# Fitting a nanobody to a J domain

How can a binder cover exposed aromatic rings while satisfying the charged and polar groups between them? That is the problem posed by this largely helical site on a J domain-containing protein from ray-finned fish (Actinopterygii).

Target: MVSEPLYKSKTGYYEILDVVPGATQAQIKTAYYKQSFIYHPDRNAGSDAATVRFSEINEAYTVLGNKALRRKYDRGCG

Starting nanobody: QVQLVESGGGLVQAGGSLRLSCAASGFEDPIGYMYWYRQAPGKEREWVAAISDDERDIEYADSVKGRFTISRDNAKNTVYLQMNSLKPEDTAVYYCYVHDLKDYWGQGTQVTVSA

Here is the predicted structure of the unmutated complex.
């Protein structure tokens, strides 16, 4: 059994929201709303793939949308 | 605490118009996409229209295009649905909806369109 290192997933939040790591909080918020709209289950016939992506988008924003949590996330990568 | 409060529903004859409003409170500014949904008796709730926080991204369900117009006033945190050329099949409870980590729904406002 092989577990993925937790720290590798941390750079994934910027990719999930489709923003650069240097994005401002305002840019992150705008991207979150856009990605949430694109992958909303109701707009994707409830597909499992869209629903999973929607959940990932919400998780990413929970961290990146909070300055203190984002700072911790960024330092954990670097 | 988050609230979404719809108003403006009522009884109207086919061909008539109504304007729905939804006032949002308790969200951090700016509120993201604001949505209208509707649910007719015995049917699943369906998406009707959405408008982005900057008002640049506006989309409608095919069944209402050209007849309904969504707009928002960000100073009042309020979204509107101008419904023109109403048909009996537009009869439904109309719901305001926001997704911001969680799903937030209003209580709904009844629109009844008589032949």
């Amino acid at each position: 059994m092989v577990s993925e290192p937790l720290y590798k997933s941390k750079t994934g939040y910027y990719e999930i929201l489709d923003v650069v790591p240097g994005a401002t909080q305002a840019q992150i918020k705008t991207a979150y709303y856009k990605q949430s709209f694109i992958y909303h289950p109701d707009r994707n016939a409830g597909s499992d793939a869209a629903t999973v992506r929607f959940s990932e988008i919400n998780e990413a924003y929970t961290v990146l949308g909070n300055k203190a949590l984002r700072r911790k996330y960024d330092r954990g990568c670097g | 605490q988050v609230q979404l409060v719809e108003s403006g529903g009522g009884l109207v004859q086919a061909g008539g118009s109504l304007r729905l409003s939804c006032a949002a409170s308790g969200f951090e500014d700016p509120i993201g996409y604001m949505y209208w949904y509707r649910q007719a008796p015995g049917k699943e709730r369906e998406w009707v229209a959405a408008i982005s926080d900057d008002e640049r991204d506006i989309e409608y369900a095919d069944s209402v295009k050209g007849r309904f117009t969504i707009s928002r006033d960000n100073a009042k945190n309020t979204v509107y649905l101008q419904m023109n050329s109403l048909k009996p099949e537009d009869t439904a409870v109309y719901y305001c909806y926001v997704h911001d980590l969680k799903d937030y729904w209003g209580q709904g406002t009844q629109v009844t369109v008589s032949a």

All structures and outcomes here are computed, not measured. Numbering runs sequentially along each chain, without an antibody scheme. Each step makes its swaps in the running best, initially the starting nanobody.

## Step 1

Problem: What does Y97L + L101I do in CDR3?

Solution: The variant is predicted to bind far more weakly. Binder Tyr97 hydrogen-bonds to and rests against target His40, whereas leucine, lacking ring and hydroxyl, makes no lasting contact. Ile101 keeps the backbone bond to target Tyr32 and touches Tyr61, but loses Asn58. Either loss could matter.

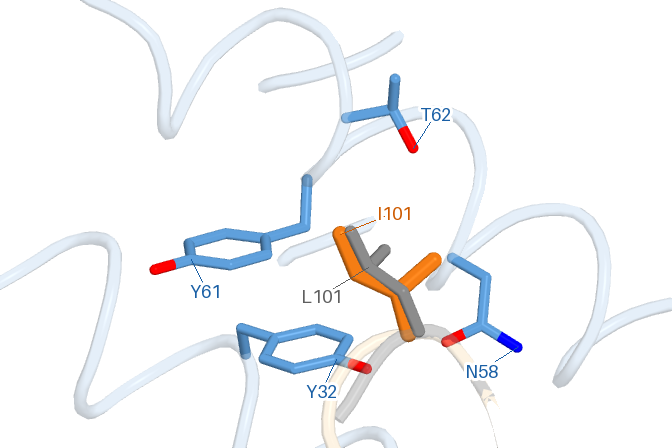
L101I near target Tyr32, Asn58 and Tyr61, with the old side chain gray, the new orange and target residues blue. In every panel, a dashed line is a polar contact in that particular model; the discussion ignores those that don't recur across predictions.

## Step 2

Problem: How does Y97E + D100G, also in CDR3, fare?

Solution: It comes out far behind in the prediction. No reliable binding arrangement emerges. Binder Asp100 only grazes the target, so losing Tyr97's hold on target His40 is a plausible cause, though glycine could also loosen the loop.

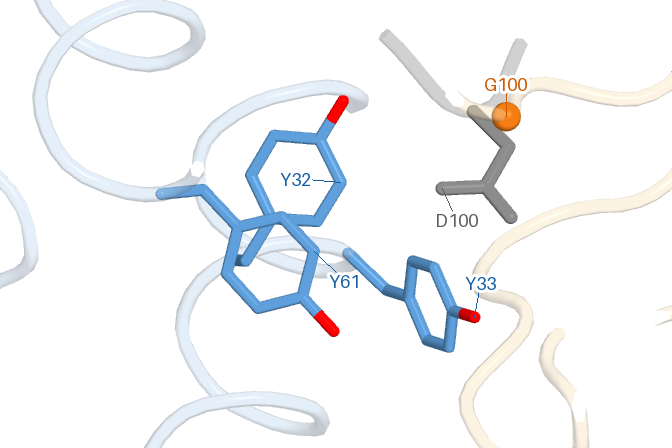
D100G laid onto the earlier pose, near target Tyr32, Tyr33 and Tyr61.

## Step 3

Problem: What follows from Y33N + D53Y, in CDR1 and CDR2?

Solution: This is expected to be a stronger binder and becomes the running best. Binder Tyr33 lay against target Tyr33, Lys34 and Phe37. Asparagine keeps Phe37, and its amide hydrogen-bonds to target Ser36 and the Tyr33 backbone. Binder Tyr53 covers target Thr30, Tyr33 and Lys34, where aspartate hardly reached. The swaps may be complementary, one adding polar bonds and the other surface.

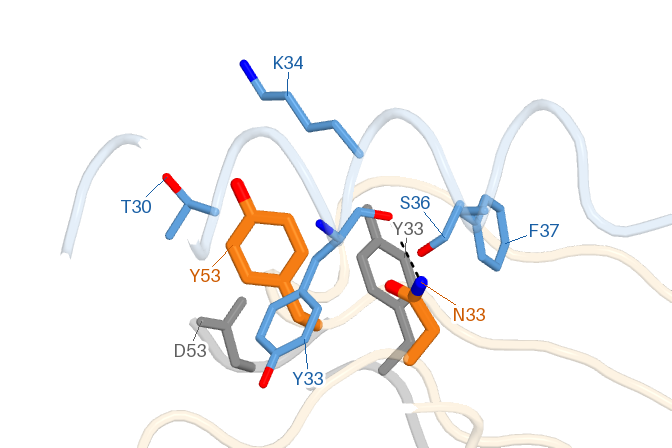
Y33N + D53Y beside target Thr30, Tyr33, Lys34, Ser36 and Phe37.

## Step 4

Problem: In the same loops, what does N33E + D57S change?

Solution: Predicted binding is weaker. Binder Glu33 touches target Tyr33 and Phe37 but loses both of asparagine's hydrogen bonds, perhaps because the longer carboxylate cannot donate them. Binder Ser57 meets target Phe37 as aspartate did.

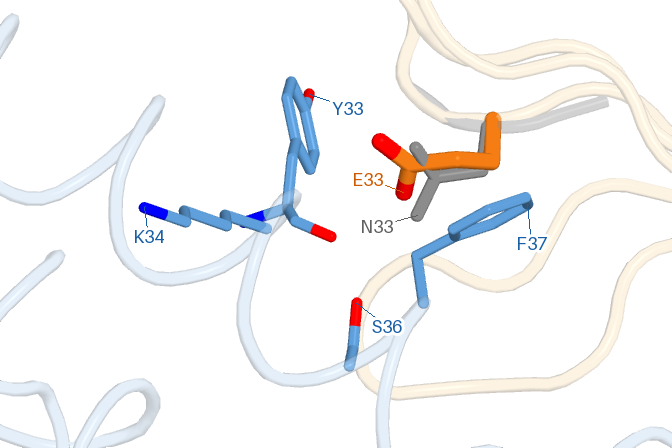
N33E beside target Tyr33, Ser36 and Phe37.

## Step 5

Problem: What happens with E28I + H99N, in CDR1 and CDR3?

Solution: The pair falls far behind in the prediction. Binder residue 28 keeps its backbone bond to target Lys29. Binder His99 hydrogen-bonds to target Tyr32 and Asn58 and leans on Phe54, while the smaller asparagine retains only Tyr32, suggesting the ring provides useful reach.

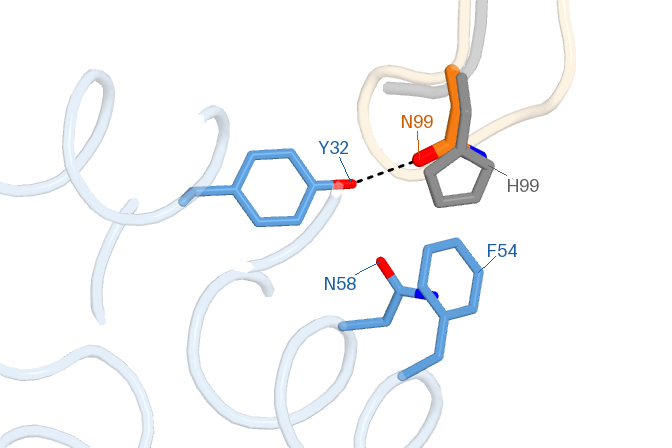
H99N among target Tyr32, Phe54 and Asn58.

## Step 6

Problem: How does N33Y + L101G affect CDR1 and CDR3?

Solution: A much weaker binder is expected. The model cannot place it with confidence. The swaps remove binder Asn33's hydrogen-bonding amide and the Leu101 side chain that lies against target Asn58 and Tyr61, possibly loosening two footholds at once.

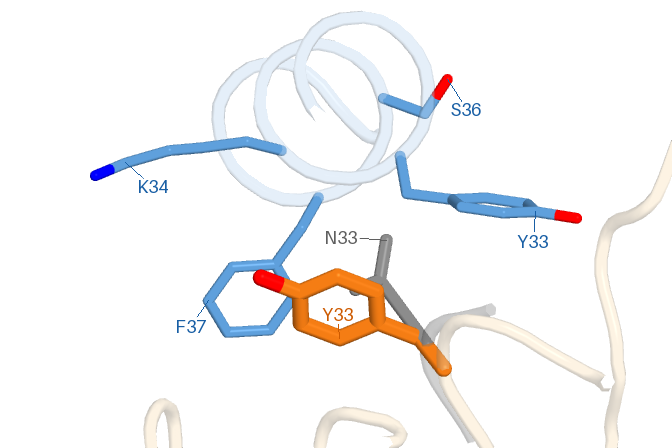
N33Y near target Tyr33, Ser36 and Phe37.

## Step 7

Problem: What comes of I31G + Y35L in CDR1?

Solution: It comes out behind in the prediction. Binder residue 31 only brushes target Tyr33, before and after. Binder Tyr35 touches target His40, while leucine finds no regular partner, a loss that may go uncompensated here.

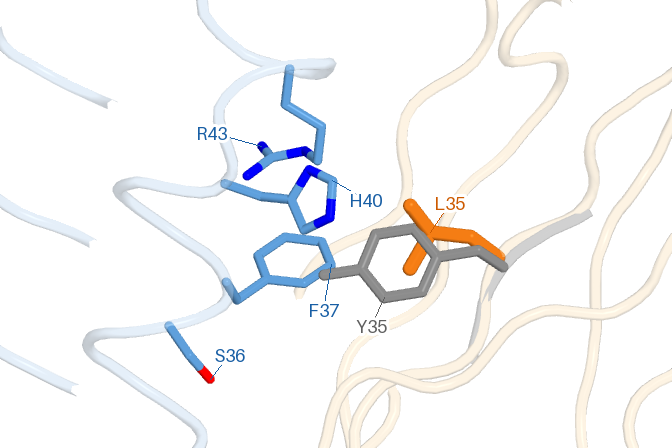
Y35L near target Phe37, His40 and Arg43.

## Step 8

Problem: What does Y35S + D57L do across CDR1 and CDR2?

Solution: It is predicted to bind more tightly and becomes the running best, carrying Asn33 and Tyr53 forward. Binder Ser35 gives up target His40 and just grazes Arg43, so tyrosine is dispensable here. Binder Leu57 offers target Phe37 a nonpolar partner in place of a charge, and binder Ala50 now meets target Arg43. Both better matching and freed space could contribute.

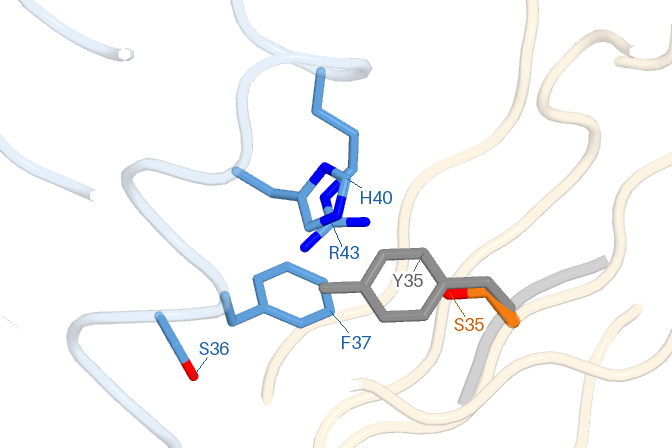
Y35S near target Phe37, His40 and Arg43.

## Step 9

Problem: How does P30H + L101I, in CDR1 and CDR3, compare?

Solution: Binding is predicted to be much weaker. Binder Pro30 rests on target Lys29 and bonds through its backbone to target Tyr33. Histidine barely reaches Lys29, and binder Glu28 and Asp29 lose their backbone bonds to it, although Asp29 gains a salt bridge. Proline may hold this loop in shape. Binder Ile101 again misses target Asn58.

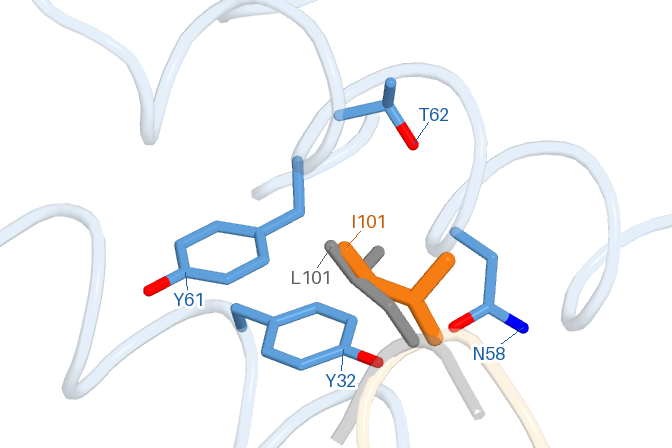
L101I beside target Tyr32, Asn58 and Tyr61.

## Step 10

Problem: What is the effect of D29N + I58L, in CDR1 and CDR2?

Solution: The variant trails far behind in the prediction. It has no dependable docked position. Binder Asp29 bonds to target Lys29 through its backbone, which asparagine shares, and binder Ile58 scarcely meets target Phe37. These contacts do not explain the result.

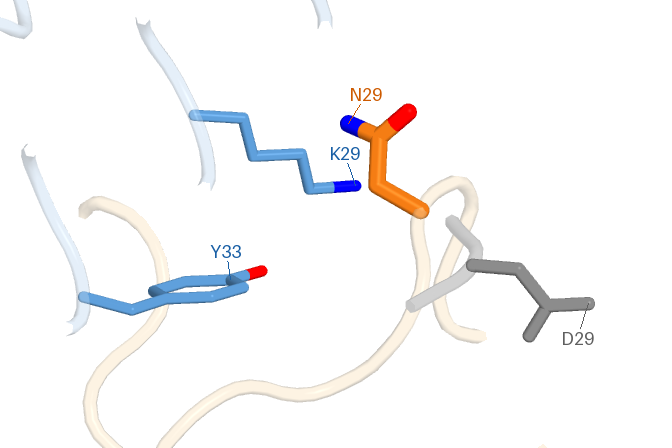
D29N laid onto the earlier pose, near target Lys29 and Tyr33.

## Step 11

Problem: What if N33Y + Y53D restores two starting residues?

Solution: The result is expected to be a far weaker binder. Binder Tyr33 touches target Ser36 and Phe37 without asparagine's hydrogen bonds, and binder Asp53 keeps target Tyr33 but loses Thr30. This supports the pairing from step 3 without separating its members.

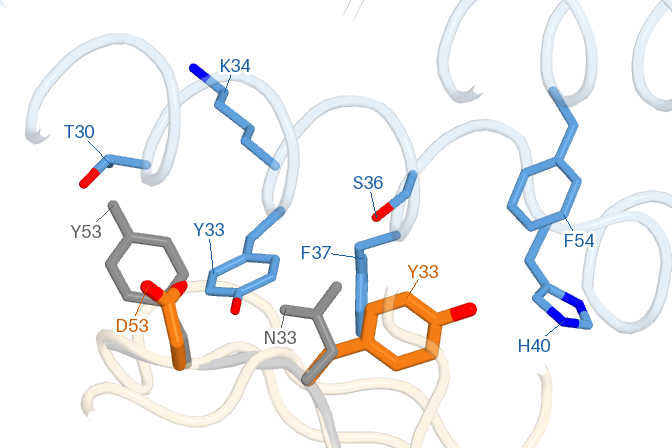
N33Y + Y53D near target Thr30, Tyr33, Ser36 and Phe37.

## Step 12

Problem: How does L57Y + Y97M play out in CDR2 and CDR3?

Solution: The model predicts weaker binding. Binder Tyr57 still lies against target Phe37, but Met97 hardly reaches target His40 and loses the hydrogen bond. Binder Glu59 also loses its salt bridge to target Arg43. Methionine probably cannot replace tyrosine's ring and hydroxyl.

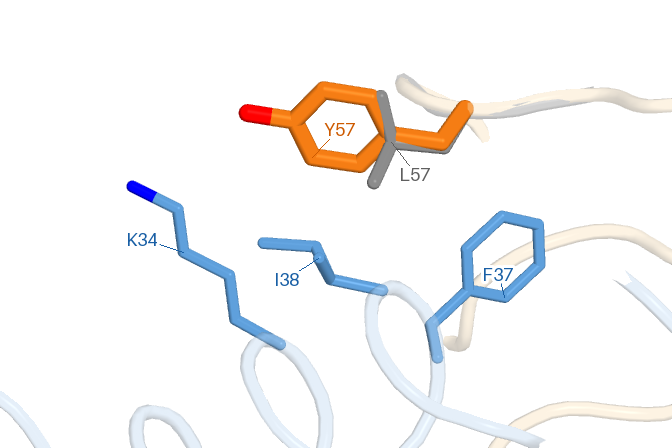
L57Y near target Lys34, Phe37 and Ile38.

## Step 13

Problem: What does G32Y + N33Y do to CDR1?

Solution: It lands far behind in the prediction. No convincing complex forms in the model. Binder Gly32 only skims target Tyr33, and Asn33 supplies two hydrogen bonds. Adjacent rings may crowd the loop while sacrificing those bonds.

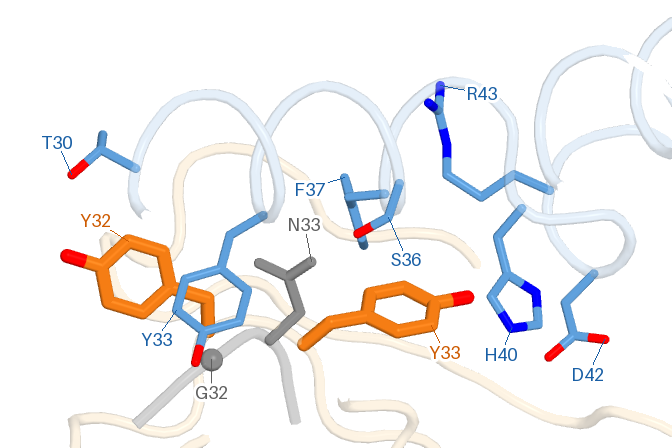
G32Y + N33Y near target Tyr33, Ser36 and Phe37.

## Step 14

Problem: How does I58F + E59Y fare in CDR2?

Solution: It is predicted to bind much more weakly. Binder residue 58 goes from grazing target Phe37 to no consistent contact. Binder Tyr59 still touches target Arg43, but loses glutamate's salt bridge and its contact with Phe37, suggesting that negative charge helps here.

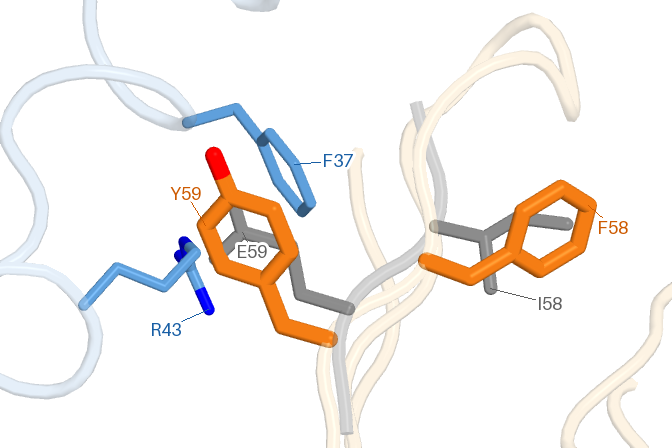
I58F + E59Y near target Phe37 and Arg43.

## Step 15

Problem: What follows from I51K + D100S, in CDR2 and CDR3?

Solution: Expect a far weaker binder. Its placement is uncertain. Binder Asp100 hydrogen-bonds to target Tyr33 in the running best, and serine may be too short for that. Binder Ile51 barely meets target Phe37, but lysine there could disturb the nanobody's own packing.

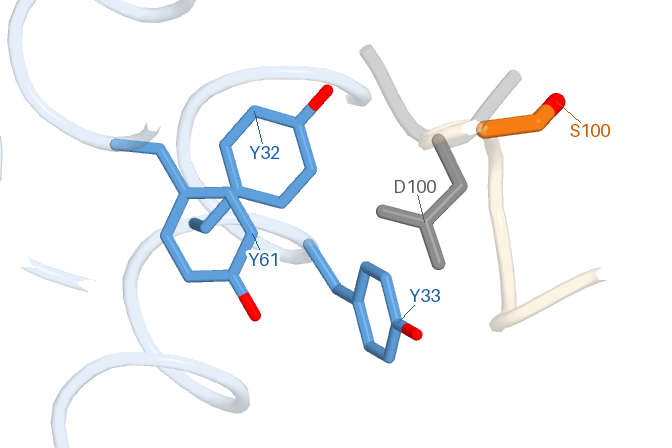
D100S near target Tyr32, Tyr33 and Tyr61.

## Step 16

Problem: What does I31P + E59R change in CDR1 and CDR2?

Solution: It comes out behind in the prediction. Binder Arg59 still touches target Phe37 and Arg43, but like charges replace the salt bridge. Binder Pro31 loses isoleucine's faint contact with target Tyr33, and binder residues 28 to 30 release target Lys29, possibly because the loop bends differently.

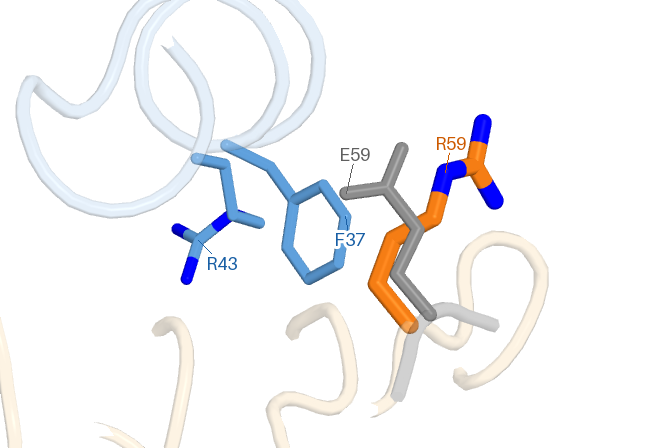
E59R beside target Phe37 and Arg43.

## What this target wants

The overall best, from step 8, carries Y33N + Y35S + D53Y + D57L. It is confidently modelled and predicted to bind far more tightly than the starting nanobody.

Final nanobody: QVQLVESGGGLVQAGGSLRLSCAASGFEDPIGNMSWYRQAPGKEREWVAAISYDERLIEYADSVKGRFTISRDNAKNTVYLQMNSLKPEDTAVYYCYVHDLKDYWGQGTQVTVSA

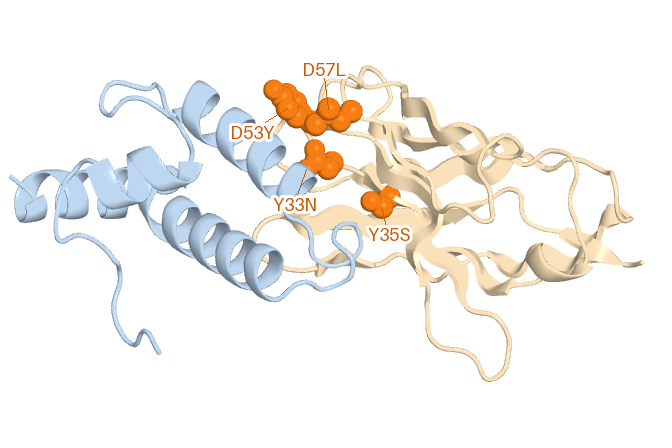
The final complex, with target pale blue, binder pale orange and side chains that differ from the start as orange spheres.

Every swap was made in a pair, so single-position preferences are inferences. In CDR1, the predictions favor a backbone that holds target Lys29, with Pro30 retained, a compact amide at 33 for target Ser36 and the Tyr33 backbone, and a small residue at 35. In CDR2, they favor an aromatic at 53 over target Thr30 and Tyr33, leucine at 57 against target Phe37, and an acid at 59 for target Arg43.

In CDR3, they favor keeping Tyr97 for target His40, His99 for target Tyr32, Phe54 and Asn58, Asp100 for target Tyr33, and Leu101 for target Asn58 and Tyr61. Framework Tyr37, never varied, hydrogen-bonds to target Asp42.

The predictions argue against bulk at binder positions 32 and 33, losing the negative charge at 59, and trading CDR3's hydrogen-bonding rings for side chains that cannot reach the same partners.